# Mutating a nanobody against a BrnT family toxin

The target is a BrnT family toxin: MFFEWDEGKNQSNIRKHGIDFADVPDMFNHPMLIRRDEDVECAEERWVSLGWLKALIGVVVYTERRGEVIRIISARKATKREARYYDQIIEN

The starting binder is a nanobody, numbered sequentially along its chain: QLQLVESGGGLVQAGGSMRLSCAASGSISDDIWGWHRQAPGKQRELVAAIVDEFLFYDDSVKGRFTISRDNTKNTVYLQMNSLKVEDTAVYYCARIDDDDSEKTYWGQGTQVTVSS

All structures and binding outcomes here are computer predictions, not measurements.

## 1. D52L

The D52L mutant is predicted to bind about as strongly as the starting design, our first template. In the binder's CDR2, D52 only grazes target Y85, whereas the nonpolar leucine packs against it. Binder D98 also gains a salt bridge with target R81 and a hydrogen bond to Y85. These extra contacts bring no clear advantage, and the template is unchanged.

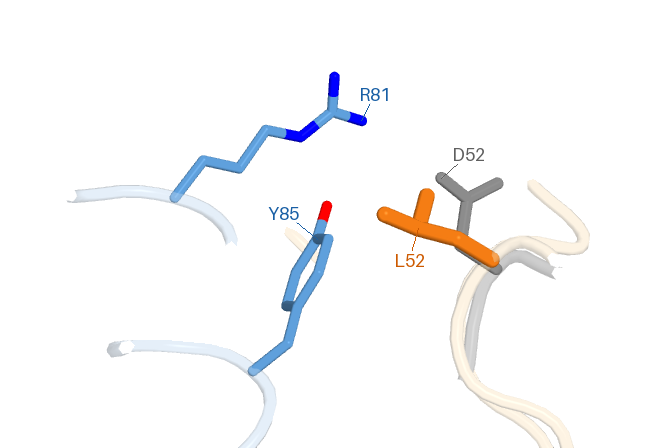
D52L beside target R81 and Y85, with the old side chain in gray, the new one in orange and target residues in blue. These views use one predicted model apiece and draw its polar contacts as dashes; the text follows the consensus of the predictions, so the two can differ.

## 2. F56V

Calculations indicate that F56V strongly disfavors complex formation. In the template, CDR2 residue F56 lies against target L33 and I90, two hydrophobic side chains well suited to an aromatic ring. The mutant cannot be placed reliably on the target, so its contacts are unknown, but valine is probably too short to span that pair. F56 stays.

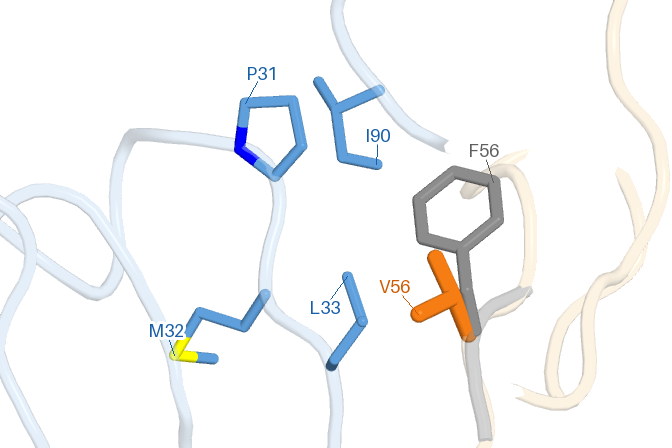
F56V laid onto the template's pose, with target P31, M32, L33 and I90.

## 3. F54V

For F54V, the predicted verdict is an impaired binder. F54, also in CDR2, rests on a patch of target strand residues: L33, I34, R35, V48 and L50. The mutant yields no dependable bound structure. A small, branched valine would presumably leave much of this mostly nonpolar surface uncovered, and the mutation is dropped.

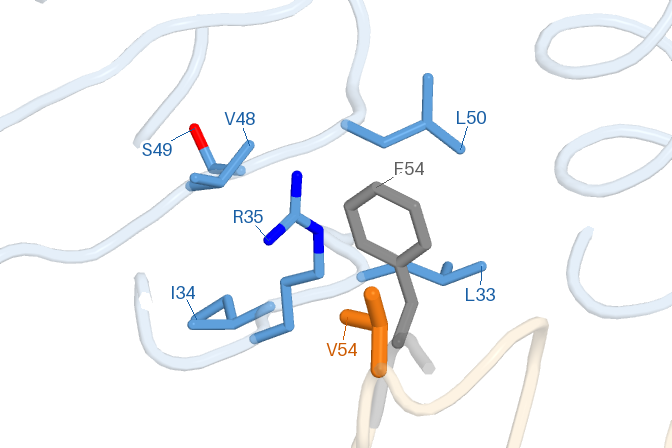
F54V superimposed on the template's pose, with target L33, I34, R35, V48, S49 and L50.

## 4. F54L

Set against the template, F54L is judged far worse in modelled binding. Again the placement is too uncertain to say what replaces the ring's contacts with the target strands. Leucine is larger than valine yet fares worse, so size alone does not order these results. Both lack a flat aromatic face, which may be what the patch requires. The template keeps F54.

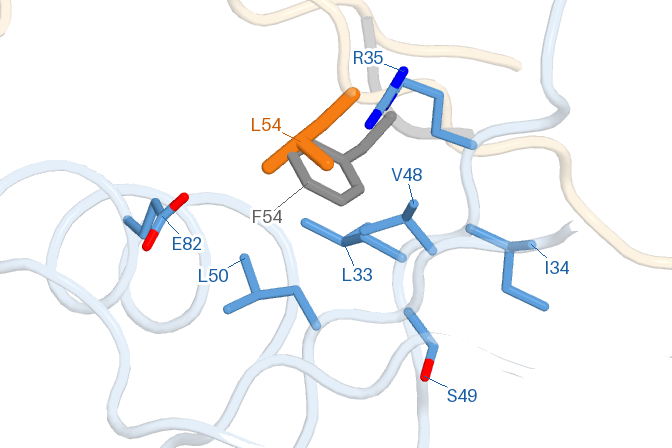
F54L among target L33, I34, R35, V48, S49, L50 and E82.

## 5. D98Q

D98Q outperforms the template in predicted binding. In CDR3, D98 forms a salt bridge with target R84, while the neutral glutamine only brushes the target's helical residues R81, R84, Y85 and Q88. The contacts do not explain the gain, although exposed salt bridges often contribute little, because both charges must shed water to pair. This mutant becomes the template.

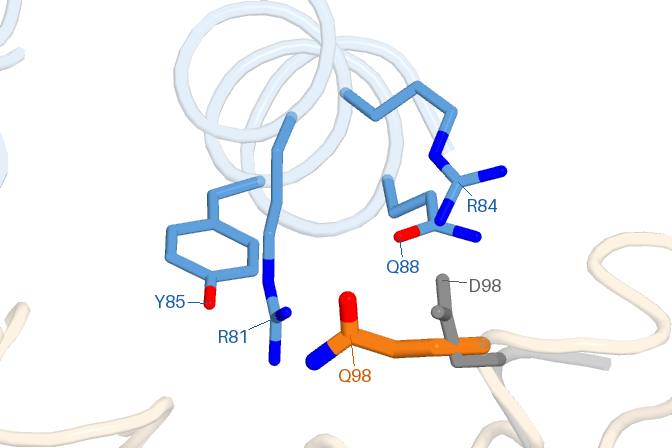
D98Q alongside target R81, R84, Y85 and Q88.

## 6. D30V

With D30V, the modelled interaction loses a great deal of strength. CDR1 residue D30 pairs with target R81 in the starting design, but it has no persistent contact in the current template, and neither does valine. Elsewhere, binder D31 gains a salt bridge with R81, binder V51 meets target L33, and binder S101 leaves target Q88. These shifts do not readily account for so large a loss, and an effect on loop shape is only a possibility. D30 is retained.

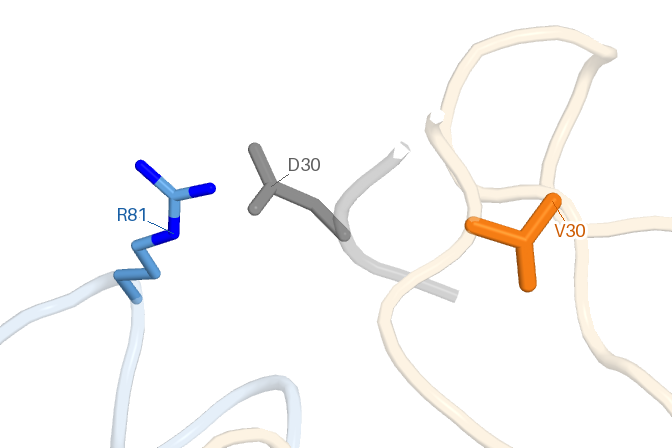
D30V shown with target R81.

## 7. L55Y

The calculations find L55Y roughly neutral toward complex formation. The backbone of this CDR2 residue hydrogen bonds to the backbone of target I34, and it does so with either side chain. A main-chain contact can survive a considerable change in side chain, which probably explains the tolerance here. The template remains the D98Q mutant.

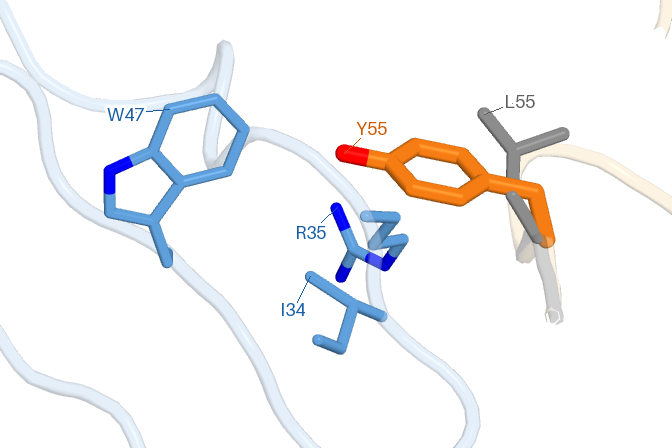
L55Y near target I34, R35 and W47.

## 8. F56L

The computed verdict on F56L is a severely impaired binder. In the current template, F56 reaches target L33, I89 and I90, whereas leucine holds only L33. Binder L46 also loses target I89 and binder S101 loses target Q88, although binder Q98 gains a hydrogen bond to Q88. Together with F56V, this suggests that hydrophobicity is insufficient without the reach and shape of the ring. F56 is kept.

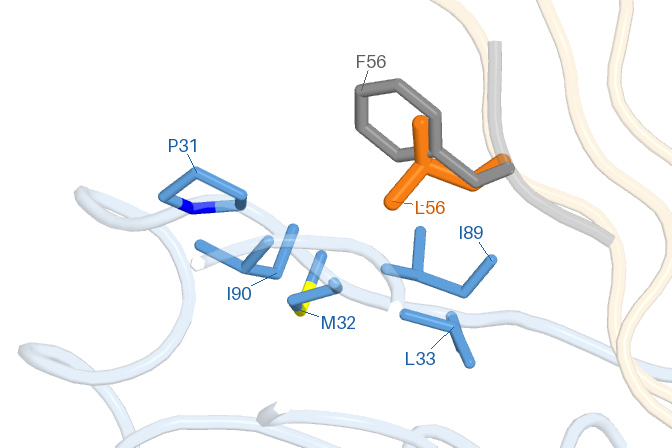
F56L with target P31, M32, L33, I89 and I90.

## 9. I32M and F54L

When I32M and F54L are combined, predicted binding is judged far worse than the template's. Binder I32, in CDR1, normally sits against target Q88 and I89, while binder F54 now touches target Y85 as well as the strand patch. No trustworthy arrangement emerges for the double mutant, and neither mutation is carried forward. F54L alone is very damaging in the starting design, so it could account for this result, leaving the effect of I32M unknown.

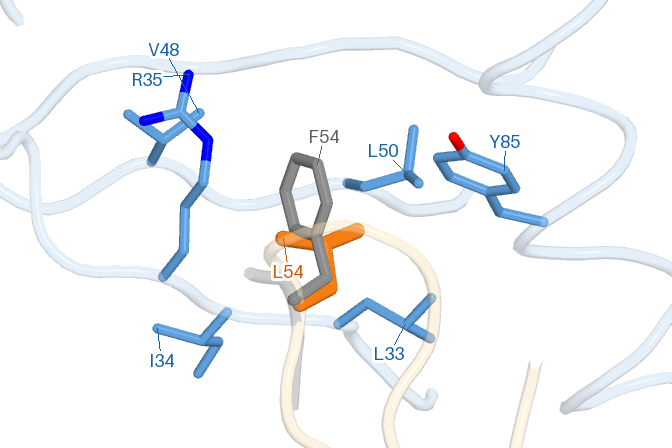
F54L from the double mutant, laid onto the template's pose with target L33, I34, R35, V48, L50 and Y85.

## 10. F54W

F54W ranks above the template in computed binding. Tryptophan preserves the contacts with target L33, I34, R35, V48, L50 and Y85, and extends to S49 and E82. Binder D52 also gains a hydrogen bond to Y85, while binder V51 loses contact with target I89.

The broad indole ring appears to cover more of the surface where the target's strands meet its helical residues. A preference for an aromatic face would also fit the losses with valine and leucine. The new template carries F54W and D98Q.

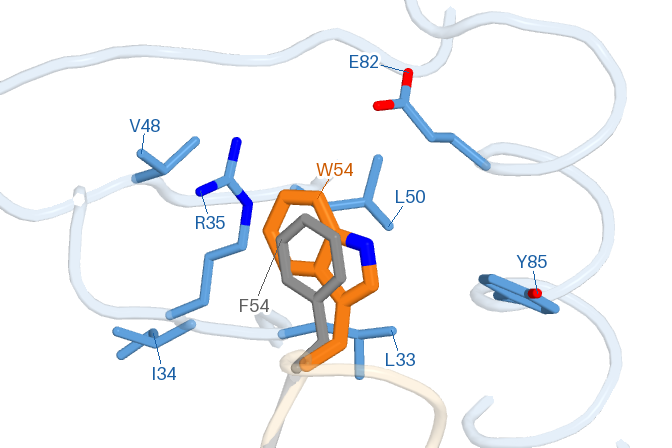
F54W amid target L33, I34, R35, V48, L50, E82 and Y85.

## 11. V51W

The interaction made by V51W is predicted to be much weaker than the template's. Both valine and tryptophan at this CDR2 position lean on target Y85, but the neighbors change. Binder D52 loses its packing and hydrogen bond with Y85, and binder A49 loses target I89, while binder Q98 picks up a hydrogen bond to Y85. The bulky ring probably crowds a region that valine already fills adequately, and V51 stays.

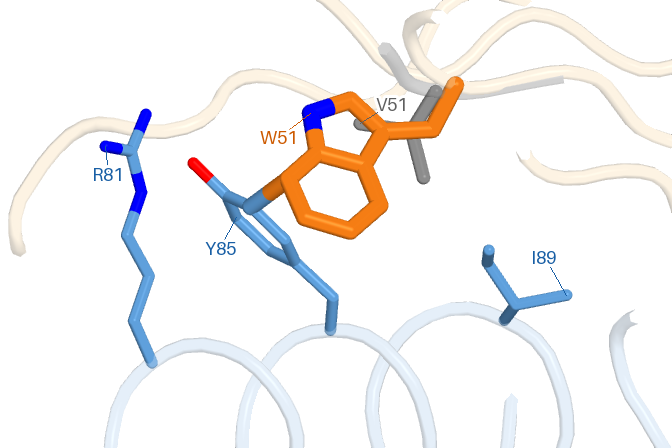
V51W next to target R81, Y85 and I89.

## 12. I32Q

According to the calculations, I32Q disfavors complex formation. Isoleucine packs against target Q88 and I89, whereas glutamine merely skims Q88. Binder V51 regains I89, but binder D52 loses its hydrogen bond to target Y85, and binder E53 and Q98 lose their packing against target R35 and Y85, respectively. A polar amide seems a poor substitute for isoleucine beside the hydrophobic I89. The mutation is set aside.

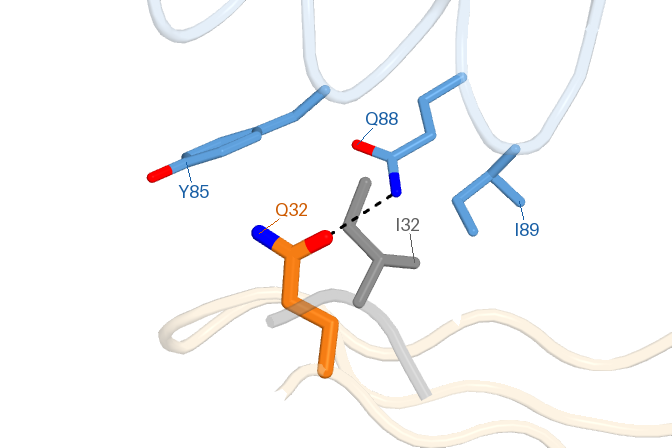
I32Q with target Y85, Q88 and I89.

## 13. D31H and D97A

For D31H together with D97A, the predicted verdict is an improved binder. Position 31, in CDR1, makes no lasting target contact before or after. In CDR3, D97 also makes none, and alanine only lightly touches target Q88. Meanwhile, binder I32 gains packing against target Y85 as binder Q98 loses it. Removing two negative charges may let the loops settle differently, but neither mutation can be credited separately. Both join the template.

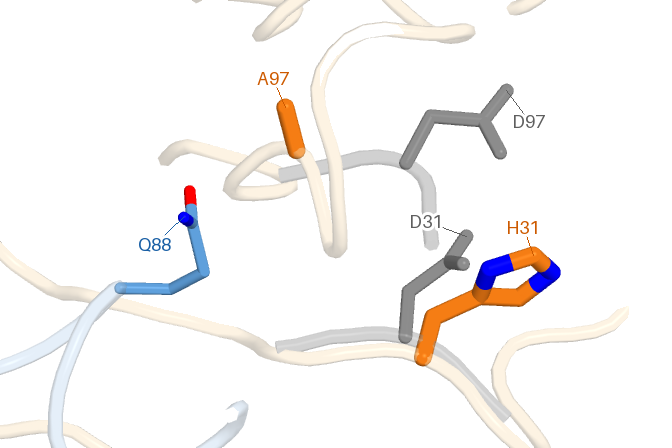
D97A and D31H shown with target Q88.

## 14. Q98L and S101D

The mutant with Q98L and S101D is judged about equivalent to the template in modelled binding. In CDR3, leucine packs against target R84 and Y85, where glutamine makes only glancing contact with these and Q88. Binder position 101 has no stable contact as either serine or aspartate, and binder W54 loses target E82. Gains and losses may cancel, though the pair does not reveal each mutation's share. Neither is adopted.

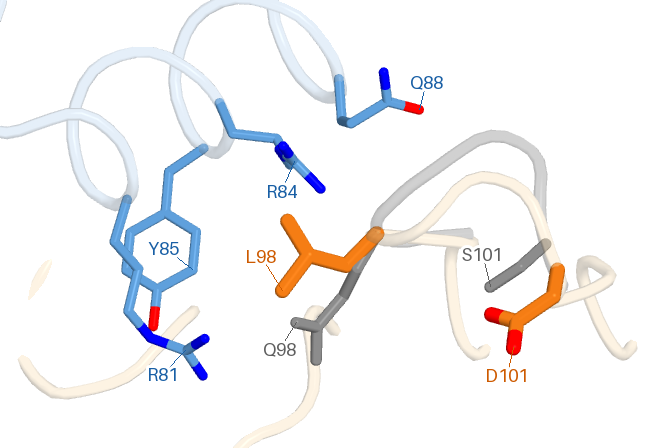
Q98L and S101D with target R81, R84, Y85 and Q88.

## 15. D99N

D99N roughly matches the template in predicted binding. This CDR3 aspartate lies just within reach of target R84 and Q88, and the similarly sized but neutral asparagine makes no consistent contact. The negative charge therefore seems to contribute little, despite the nearby arginine. The template keeps D99.

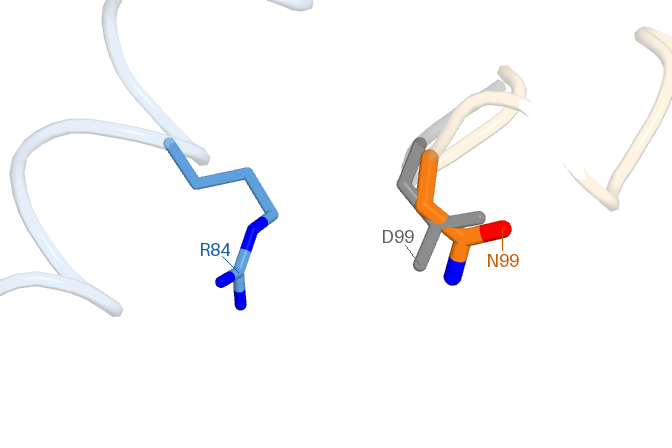
D99N shown with target R84.

## 16. I28V and D52G

With I28V and D52G, the computed interaction keeps about the strength of the template. Position 28, in CDR1, has no regular target contact with either side chain. Glycine at 52 gives up both the hydrogen bond and the packing with target Y85, and binder W54 also loses Y85. These contacts appear dispensable, unless I28V or the flexibility of glycine compensates for them. The template is unchanged.

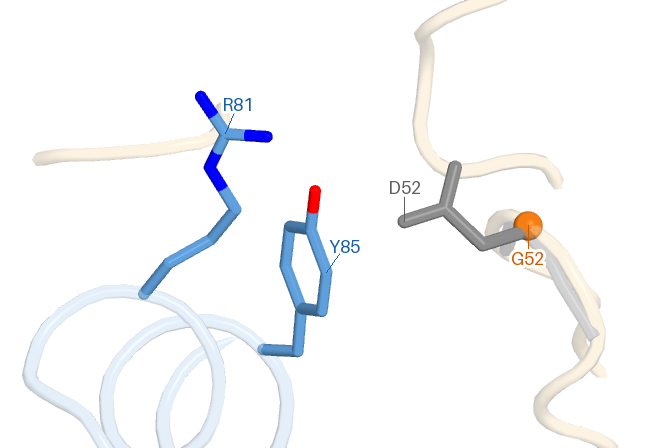
D52G beside target R81 and Y85.

## The final design and what the target favors

The best design is mutant 13, which carries D31H, F54W, D97A and D98Q. It is predicted to bind far better than the starting nanobody, and its interface is modelled with confidence.

Its sequence is: QLQLVESGGGLVQAGGSMRLSCAASGSISDHIWGWHRQAPGKQRELVAAIVDEWLFYDDSVKGRFTISRDNTKNTVYLQMNSLKVEDTAVYYCARIAQDDSEKTYWGQGTQVTVSS

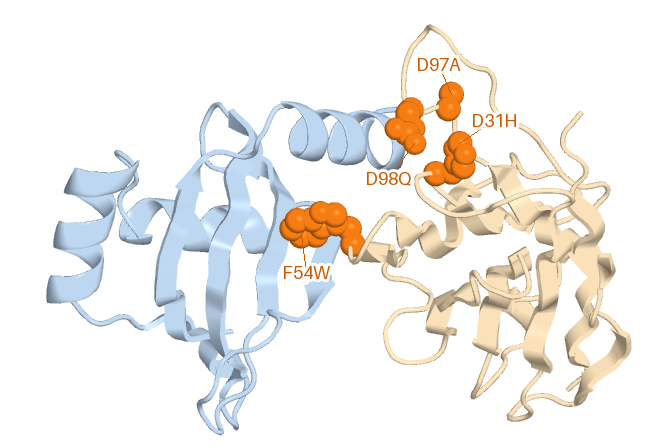
The whole final complex, with the target in pale blue, the binder in pale orange and side chains that differ from the start as orange spheres.

The predictions favor an interface built around two aromatic residues in the binder's CDR2. At position 54, tryptophan is the best of the residues tried, covering the target's strand patch around L33, V48 and L50 and reaching E82 and Y85. At position 56, phenylalanine links target L33 with I89 and I90. Between them, binder residue 55 supplies a backbone hydrogen bond to target I34 and accepts leucine or tyrosine.

Against the target's helical Y85, Q88 and I89, the predictions favor nonpolar side chains of modest size: isoleucine at binder position 32 and valine at 51. Binder L46, A49 and I96 complete this surface, although they are not varied here. Binder positions 52 and 99 are more forgiving. Acidic residues are not automatically useful near the target's arginines, since glutamine is preferred to aspartate at binder position 98, and replacing D31 and D97 together is favorable.

The binder changes to avoid, by these predictions, are valine or leucine at 54 or 56, a bulky tryptophan at 51, a polar glutamine at 32, and valine in place of D30, even though that aspartate holds no steady contact in the final complex.